Student: The target is a BLUF domain-containing protein from an uncultured Litoreibacter species: MICVVYSSVASDFVDEEDVQKILTRAEVHNAKTGITGALVYDGRRFCQLLEGNDDAVTSMFDDIMKDARHGDIKVMAQMEVADRRFPSWAMLRVEEPEFQTMLEGLAIRPD

The starting antibody Fv is: VH: QVQLQQSGPELVKPGASVKISCKASGYSFTNTIISWVKQRPGEGPEWIGRILLAFSFKSSTGKFKDKATLTADKSSNTAYIHLSSLTSEDSAVYFCARELSPNTLAYWGQGTTLTVSS VL: DIQMTQSPASLSASVGEAVTITCRLSENVKTGVAWYQQKQGKSPQLLVYRASRLAEGVPSRFSGSGSGTQFSLKINSLQPEDFGTYYCQHYYEFPFTFGGGTKLEIK

Modelled complex:
Amino acid sequence: MICVVYSSVASDFVDEEDVQKILTRAEVHNAKTGITGALVYDGRRFCQLLEGNDDAVTSMFDDIMKDARHGDIKVMAQMEVADRRFPSWAMLRVEEPEFQTMLEGLAIRPD
Amino acid sequence: QVQLQQSGPELVKPGASVKISCKASGYSFTNTIISWVKQRPGEGPEWIGRILLAFSFKSSTGKFKDKATLTADKSSNTAYIHLSSLTSEDSAVYFCARELSPNTLAYWGQGTTLTVSS
Amino acid sequence: DIQMTQSPASLSASVGEAVTITCRLSENVKTGVAWYQQKQGKSPQLLVYRASRLAEGVPSRFSGSGSGTQFSLKINSLQPEDFGTYYCQHYYEFPFTFGGGTKLEIK
Repeated sequence: MICVVYSSVASDFVDEEDVQKILTRAEVHNAKTGITGALVYDGRRFCQLLEGNDDAVTSMFDDIMKDARHGDIKVMAQMEVADRRFPSWAMLRVEEPEFQTMLEGLAIRPD
Repeated sequence: QVQLQQSGPELVKPGASVKISCKASGYSFTNTIISWVKQRPGEGPEWIGRILLAFSFKSSTGKFKDKATLTADKSSNTAYIHLSSLTSEDSAVYFCARELSPNTLAYWGQGTTLTVSS
Repeated sequence: DIQMTQSPASLSASVGEAVTITCRLSENVKTGVAWYQQKQGKSPQLLVYRASRLAEGVPSRFSGSGSGTQFSLKINSLQPEDFGTYYCQHYYEFPFTFGGGTKLEIK
């Protein structure tokens, strides 16, 4: 099982409605593929944490790389994990302080 | 200052394969996204796909799924496009490019001319 | 795929004139349009993004406008270095498509 943390820059035409569509589609997709995670959006950047089976998370990156609602994607961490840290959430939107706490728990430094 | 240097022109026969390189130079090569664009003479550019160098994550259009394979060598900060089963339709200039703003291309390589001669 | 129709296909103008190039899209792309300049034998260069924002180093004689399905690039007081081919591009959804181009020639 792997955990991947990435950041990206929202495309300049993205608004809050687009963010809600992203979250809704992610919840449906992640529930079907056994992926759990968290997302923060600060009005300019997305940061996302994803946990799941290696193949499922890797396959999800094909979709992430095709999504026009963001670009400038940077993978901040990719690691093997013994136990799922966010088992209850197909996709949880969090605020920046909570996301930073999650990264610190994984020993990942934010930019 | 990011610079993109592509490999030289290629002349190949139909049915062959070719691999075009794009070397990025600059301070940070980790997490660099390189996009690939095809341009036939007299036509507009056509987006092929893109790759994240550090982790080899990639995406390409359905039109190029079976034609183009994107790869990367993290240690040399180099992206590659492998074109297979070449036909005259594949004769074009191939550019690599890097994003400045999400999904817009500000830093371009010099281009690689591919000629597939029947 | 979102279709882009660029007009005119070619245009002749003199140094010092003003020209306008248009791009029409089959779907609403909000402000997700960029403009590129390409000189013969060279790679494209980004001029405008977000419909109206000039890229760094682009002279103020260039301006972009529009939203939704119709966009324009205007060049005021043409200079000799402005002759070449201009492309619009949307980046609203994958795949990102380019217009067919407008060749700008010296009259």

Tutor: Every structure and outcome here comes from computational prediction, with no experiment to confirm it.

Student: Numbering each chain sequentially, take VH F55Y+F57Y+P102T. In CDR-H2, Phe55 touches target Val75 and Gln78, and Phe57 touches Phe61 and Val75. Pro102 in CDR-H3 meets target Val9, Ser11 and Gly71. Can this candidate out-bind the starting design?

Tutor: Yes, it is predicted to, and becomes the baseline. Both tyrosines keep the ring contacts, Tyr57 adds a hydrogen bond to target Gln78, and Thr102 lies against target Asp12. A hydroxyl plausibly suits this hydrophobic patch's polar edge, though the three mutations share the credit.

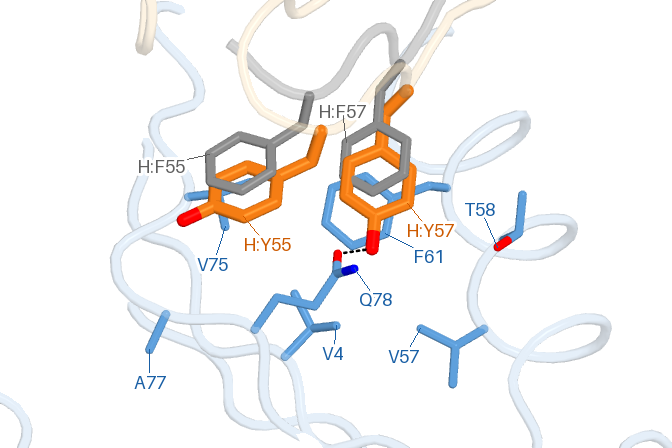
VH F55Y+F57Y beside target Phe61, Val75 and Gln78, with old side chains gray, new ones orange and target residues blue. Throughout, dashed lines are the polar contacts of just the one model drawn; the text follows the consensus of the predictions, so the two can differ.

Student: Next, VH N31D with VL K30Y+Y92F. Asn31 touches target Lys74 and hydrogen-bonds to Val75's backbone. Both VL residues contact target Phe13, and Lys30 pairs with Asp18. Is it correct that this outperforms the baseline?

Tutor: No, it is predicted to do far worse, with no reliable binding arrangement. Aspartate lacks asparagine's hydrogen-bond donor and tyrosine cannot keep the salt bridge; either could matter.

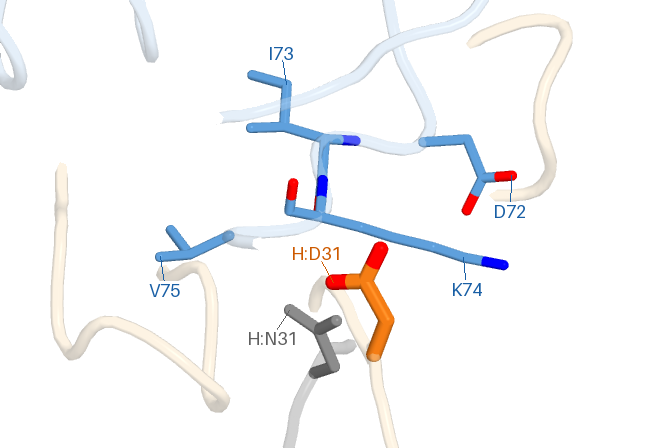
VH N31D laid onto the earlier pose, near target Lys74 and Val75.

Student: Does VH N31D+R50A+Y57D push affinity up or down? Besides the Asn31 and Tyr57 contacts, it involves Arg50, which lies against target Met65 and hydrogen-bonds to its backbone.

Tutor: Sharply down in the prediction, which settles on no convincing complex. Losing arginine's bond or putting a charge against hydrophobic target Phe61 and Val75 could be costly, as could Asp31.

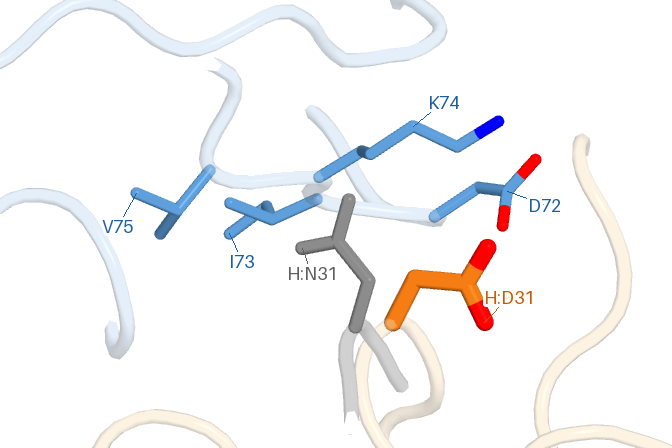
VH N31D near target Lys74 and Val75.

Student: Does VH R50F+K58V leave binding unchanged? Arg50 holds target Met65, while Lys58 only grazes Asp62 and Met65.

Tutor: No, predicted binding drops steeply, and the pose is uncertain. Phenylalanine's ring cannot replace arginine's hydrogen bond, a likely cause, though Val58 may contribute.

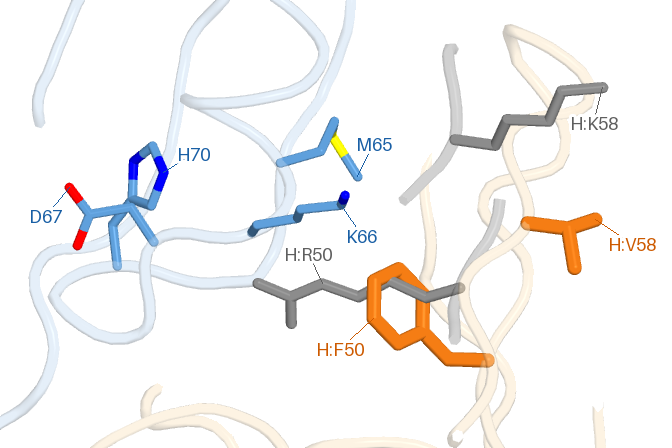
VH R50F+K58V, with target Met65, Lys66 and Asp67.

Student: Does VH S101R with VL G32S+E93K cost us anything? Ser101 rests on target Val9; Gly32 and Glu93 brush target Phe13 and Ala68, respectively.

Tutor: Yes, a great deal of predicted binding, leaving no trustworthy pose. Arginine may be too bulky there, or the added positive charge unwelcome, but the contacts cannot tell us.

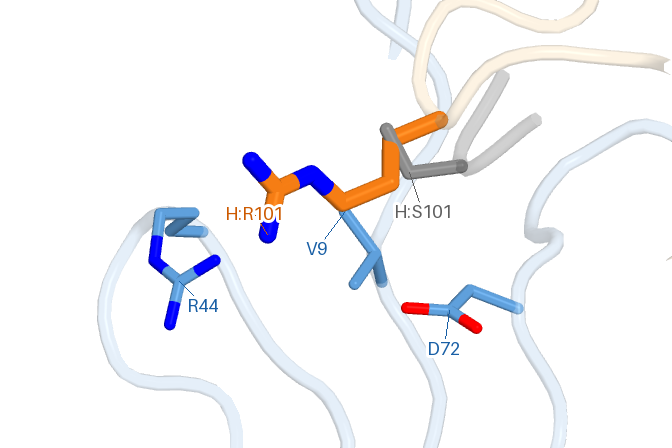
VH S101R near target Val9, Arg44 and Asp72.

Student: Rate VH S101G with VL T31N. Ser101 contacts target Val9, and Thr31 in CDR-L1 skims target Phe13.

Tutor: Most likely neutral for predicted binding, so the baseline stays. Gly101 forms a backbone hydrogen bond with target Asp72, while Asn31 grazes Asp12 and Phe13. VL Arg50 gains a salt bridge to target Asp12 as VL Tyr91 loses its bond there, so gains and losses may cancel.

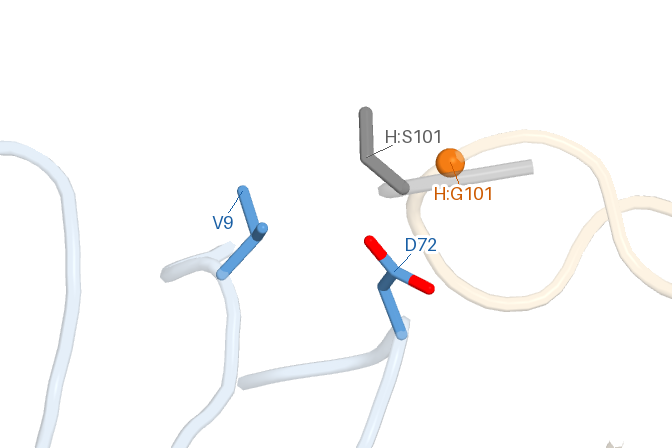
VH S101G near target Val9 and Asp72.

Student: Can VH N31F+Y55I out-bind the baseline? Asn31 bonds to target Val75's backbone, and Tyr55 covers Val75 and Gln78.

Tutor: No, it is predicted to fall far short, without a dependable pose. Phenylalanine forfeits the side-chain hydrogen bonding, and isoleucine may fit poorly where a flat ring lay.

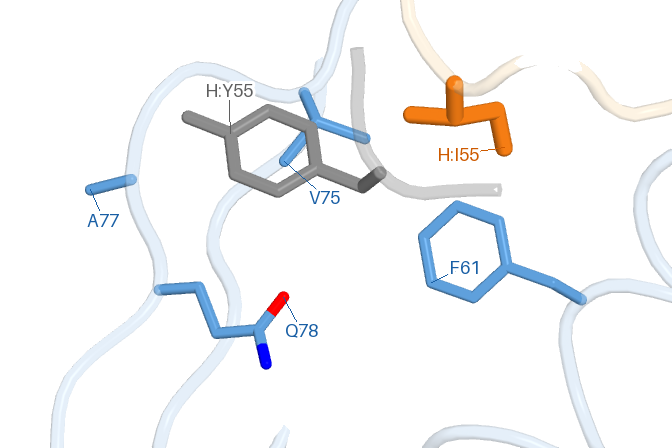
VH Y55I near target Val75 and Gln78.

Student: Is it correct that VH S101N with VL T31N+G32A outperforms the baseline? Ser101 touches target Val9, and both VL residues just reach target Phe13.

Tutor: Correct, by prediction, and all three carry forward. Asn101 has no stable contact, but VL Asn31 hydrogen-bonds to target Asp12 and Ala32 nestles against Phe13. VL Arg50 gains the Asp12 salt bridge, while VL Lys30 swaps target Asp18 for Phe13's backbone and VL Tyr91 loses its hold. T31N also featured in the tie, so alanine's methyl may be what helps, though Asn101 differs too.

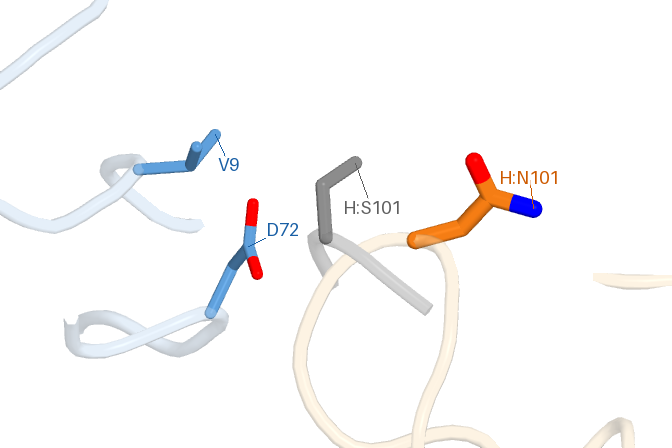
VH S101N near target Val9 and Asp72.

Student: Which way does VH I33L+I51Y+T102S push affinity? Ile33 touches target Ile73, Ile51 grazes Met65, and Thr102 now sits on Gly71.

Tutor: Far down, as modelled. Leu33 adds target Met65 and Tyr51 still only grazes it, but Ser102 makes just glancing contacts. VH Asn103 and Ser59 lose backbone bonds to target Ala68 and Asp62, respectively, suggesting that the loops sit less snugly.

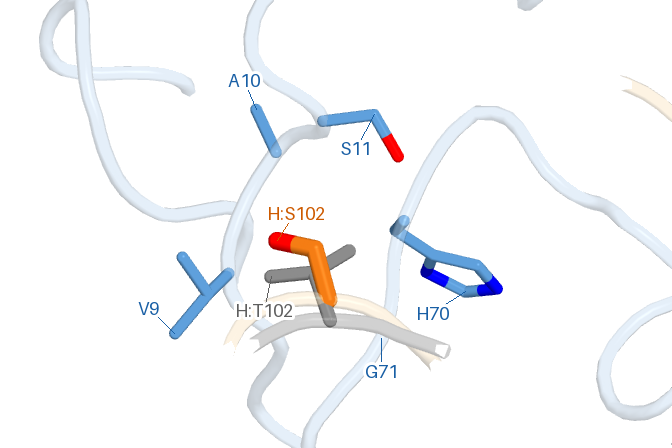
VH T102S near target Val9, Ser11 and Gly71.

Student: Does VH Y55G+S59Q with VL Y91F leave binding unchanged? Tyr55 covers target Val75 and Gln78, Ser59 bonds to Asp62 and touches Met65 and Lys66, and Tyr91 brushes Phe13 and Ala68.

Tutor: No, computed binding falls heavily, and no clear pose emerges. Glycine removes a whole ring from the interface, and glutamine may crowd the target's helix.

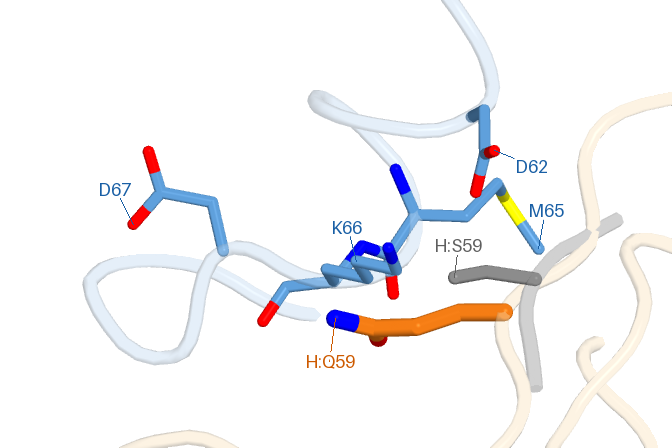
VH S59Q laid onto the earlier pose, near target Asp62, Met65 and Lys66.

Student: Does VH Y55F+K58T cost anything? Tyr55 lies on target Val75 and Gln78; Lys58 skims Phe61, Asp62 and Met65.

Tutor: Yes, the predicted loss is large. Yet Phe55 keeps both contacts, Thr58 still skims target Asp62 and Met65, and VH Ser59 merely stops packing against Asp62. These small changes do not explain the drop.

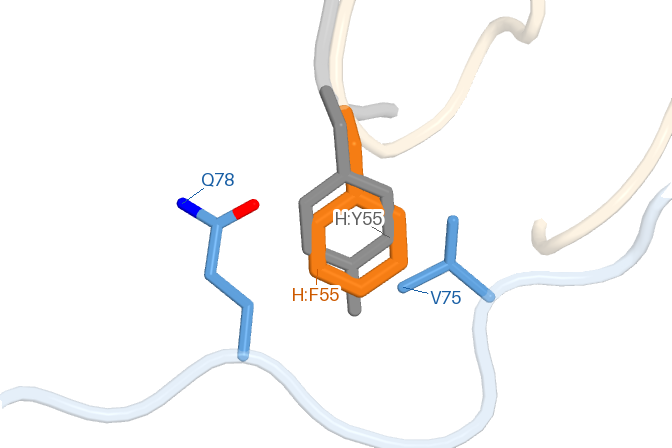
VH Y55F beside target Val75 and Gln78.

Student: Rate VH L100Q+T104V. Neither CDR-H3 residue has a lasting contact with the target.

Tutor: Most likely beneficial by prediction, making this the baseline. Gln100 just reaches target Asp72, and Val104 makes no stable contact. Elsewhere, VH Leu52 and Tyr57 gain target Met65, and VH Lys58's backbone takes over from Ser59 in bonding to target Asp62. The benefit is probably indirect, through how the loops sit.

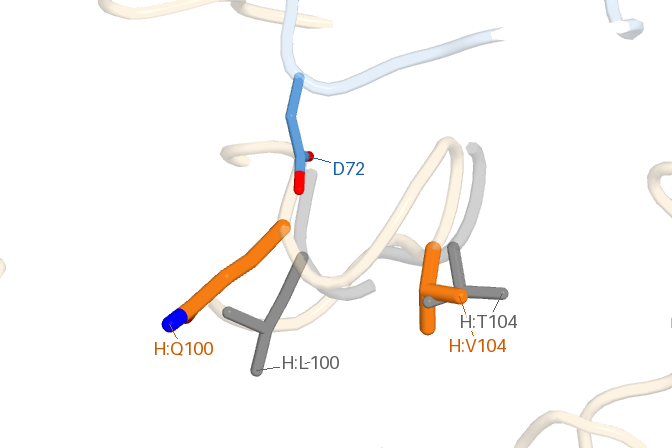
VH L100Q+T104V, with target Asp72.

Student: Can VH R50F with VL R50L out-bind the baseline? The VH arginine bonds to target Met65's backbone, and the VL arginine pairs with target Asp12.

Tutor: No, it is predicted to be much weaker, with no credible pose. Neither hydrophobic replacement can make those polar contacts. Every candidate replacing VH Arg50 has fared badly, though always with other mutations.

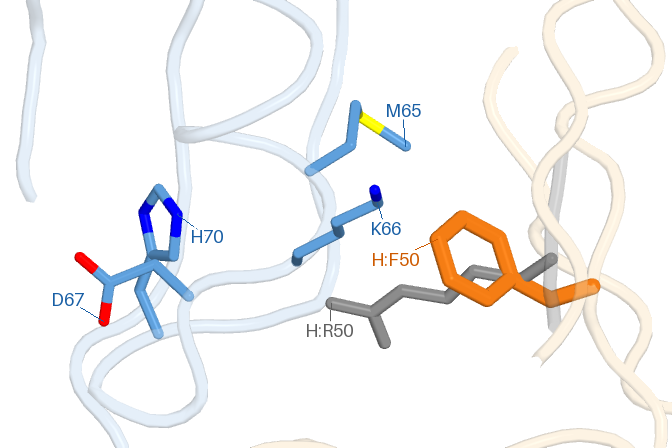
VH R50F near target Met65 and Lys66.

Student: Is it correct that VH N101Y with VL Y92G+F96L outperforms the baseline? Asn101 grazes target Asp72; in CDR-L3, Tyr92 touches target Phe13 and Phe96 touches Ala68.

Tutor: No, predicted performance is on par, and the baseline stays. Tyr101 still grazes target Asp72, Gly92 only brushes Phe13 and Ala68, and Leu96 loses steady contact, while VL Phe94 gains target Asp67. Those two lost rings seem dispensable in this combination.

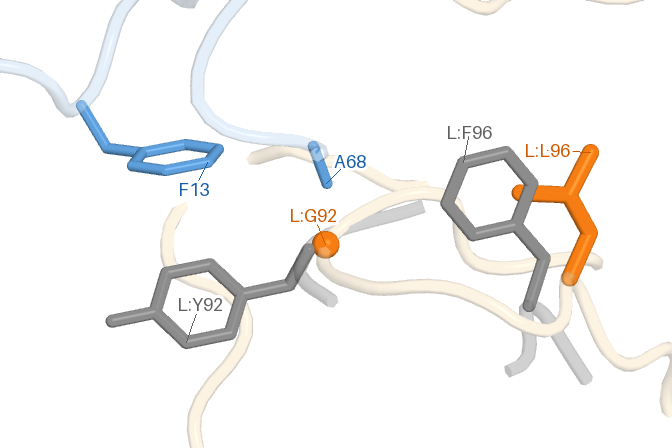
VL Y92G+F96L near target Phe13 and Ala68.

Student: Does VH S56G with VL F96L push affinity up or down? Ser56 has no stable target contact, and Phe96 rests on target Ala68.

Tutor: Up, in the prediction, and both are kept. Neither new residue holds the target, but VL Phe94 again gains target Asp67, and VL Lys30 bonds to Phe13's backbone and regains Asp18. VH Lys58 loses its bond to target Asp62. Leucine may give Phe94 room and glycine may relax CDR-H2, but neither is tested alone.

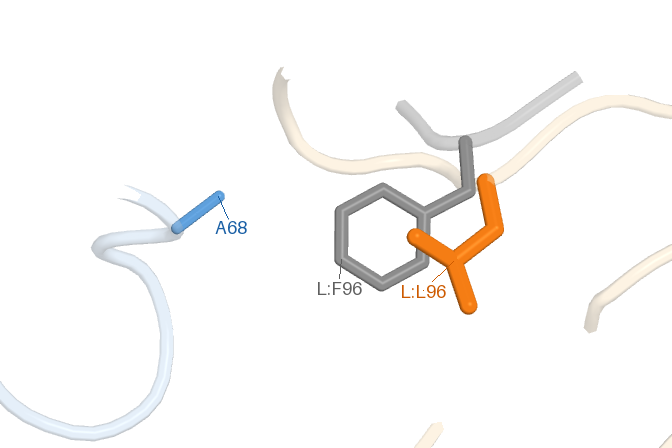
VL F96L near target Ala68.

Student: Which design is best overall?

Tutor: That last candidate, predicted to bind far better than the start, with a confidently modelled interface: VH: QVQLQQSGPELVKPGASVKISCKASGYSFTNTIISWVKQRPGEGPEWIGRILLAYGYKSSTGKFKDKATLTADKSSNTAYIHLSSLTSEDSAVYFCAREQNTNVLAYWGQGTTLTVSS VL: DIQMTQSPASLSASVGEAVTITCRLSENVKNAVAWYQQKQGKSPQLLVYRASRLAEGVPSRFSGSGSGTQFSLKINSLQPEDFGTYYCQHYYEFPLTFGGGTKLEIK

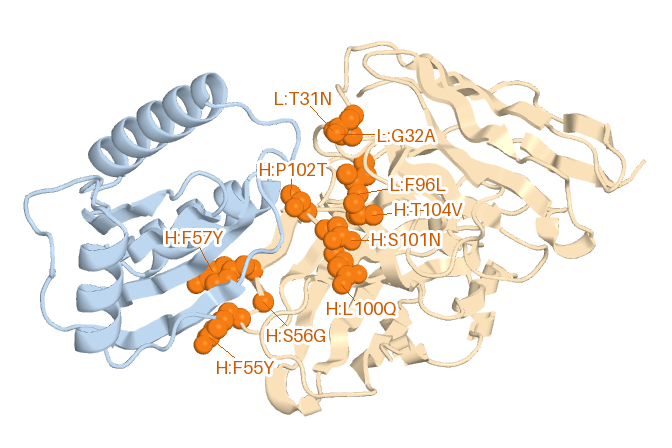
The final complex, target pale blue and binder pale orange, with side chains that differ from the start as orange spheres.

Student: So what does this target want?

Tutor: The predictions favor covering target Phe61, Met65 and Val75 with VH Leu52, Tyr55 and Tyr57, the last also bonding to target Gln78. Around that patch, they favor side chains that hydrogen-bond to the target's backbone: VH Asn31 to Val75, VH Arg50 to Met65, and VH Asn103 to Ala68 and His70. VH Ile33 against target Ile73 and VH Thr102 against Gly71 fill in the packing.

On VL, they favor Asn31 and Arg50 at target Asp12, Lys30 reaching target Asp18, a small Ala32 against target Phe13, and aromatic Phe94 along target Lys66 to Ala68.

They disfavor candidates that replace VH Asn31, Arg50 or Lys58, strip the rings from VH 55 or 57, or trade the VL salt bridges for uncharged residues. Since the mutations always come in groups, each warning about a single position remains an inference.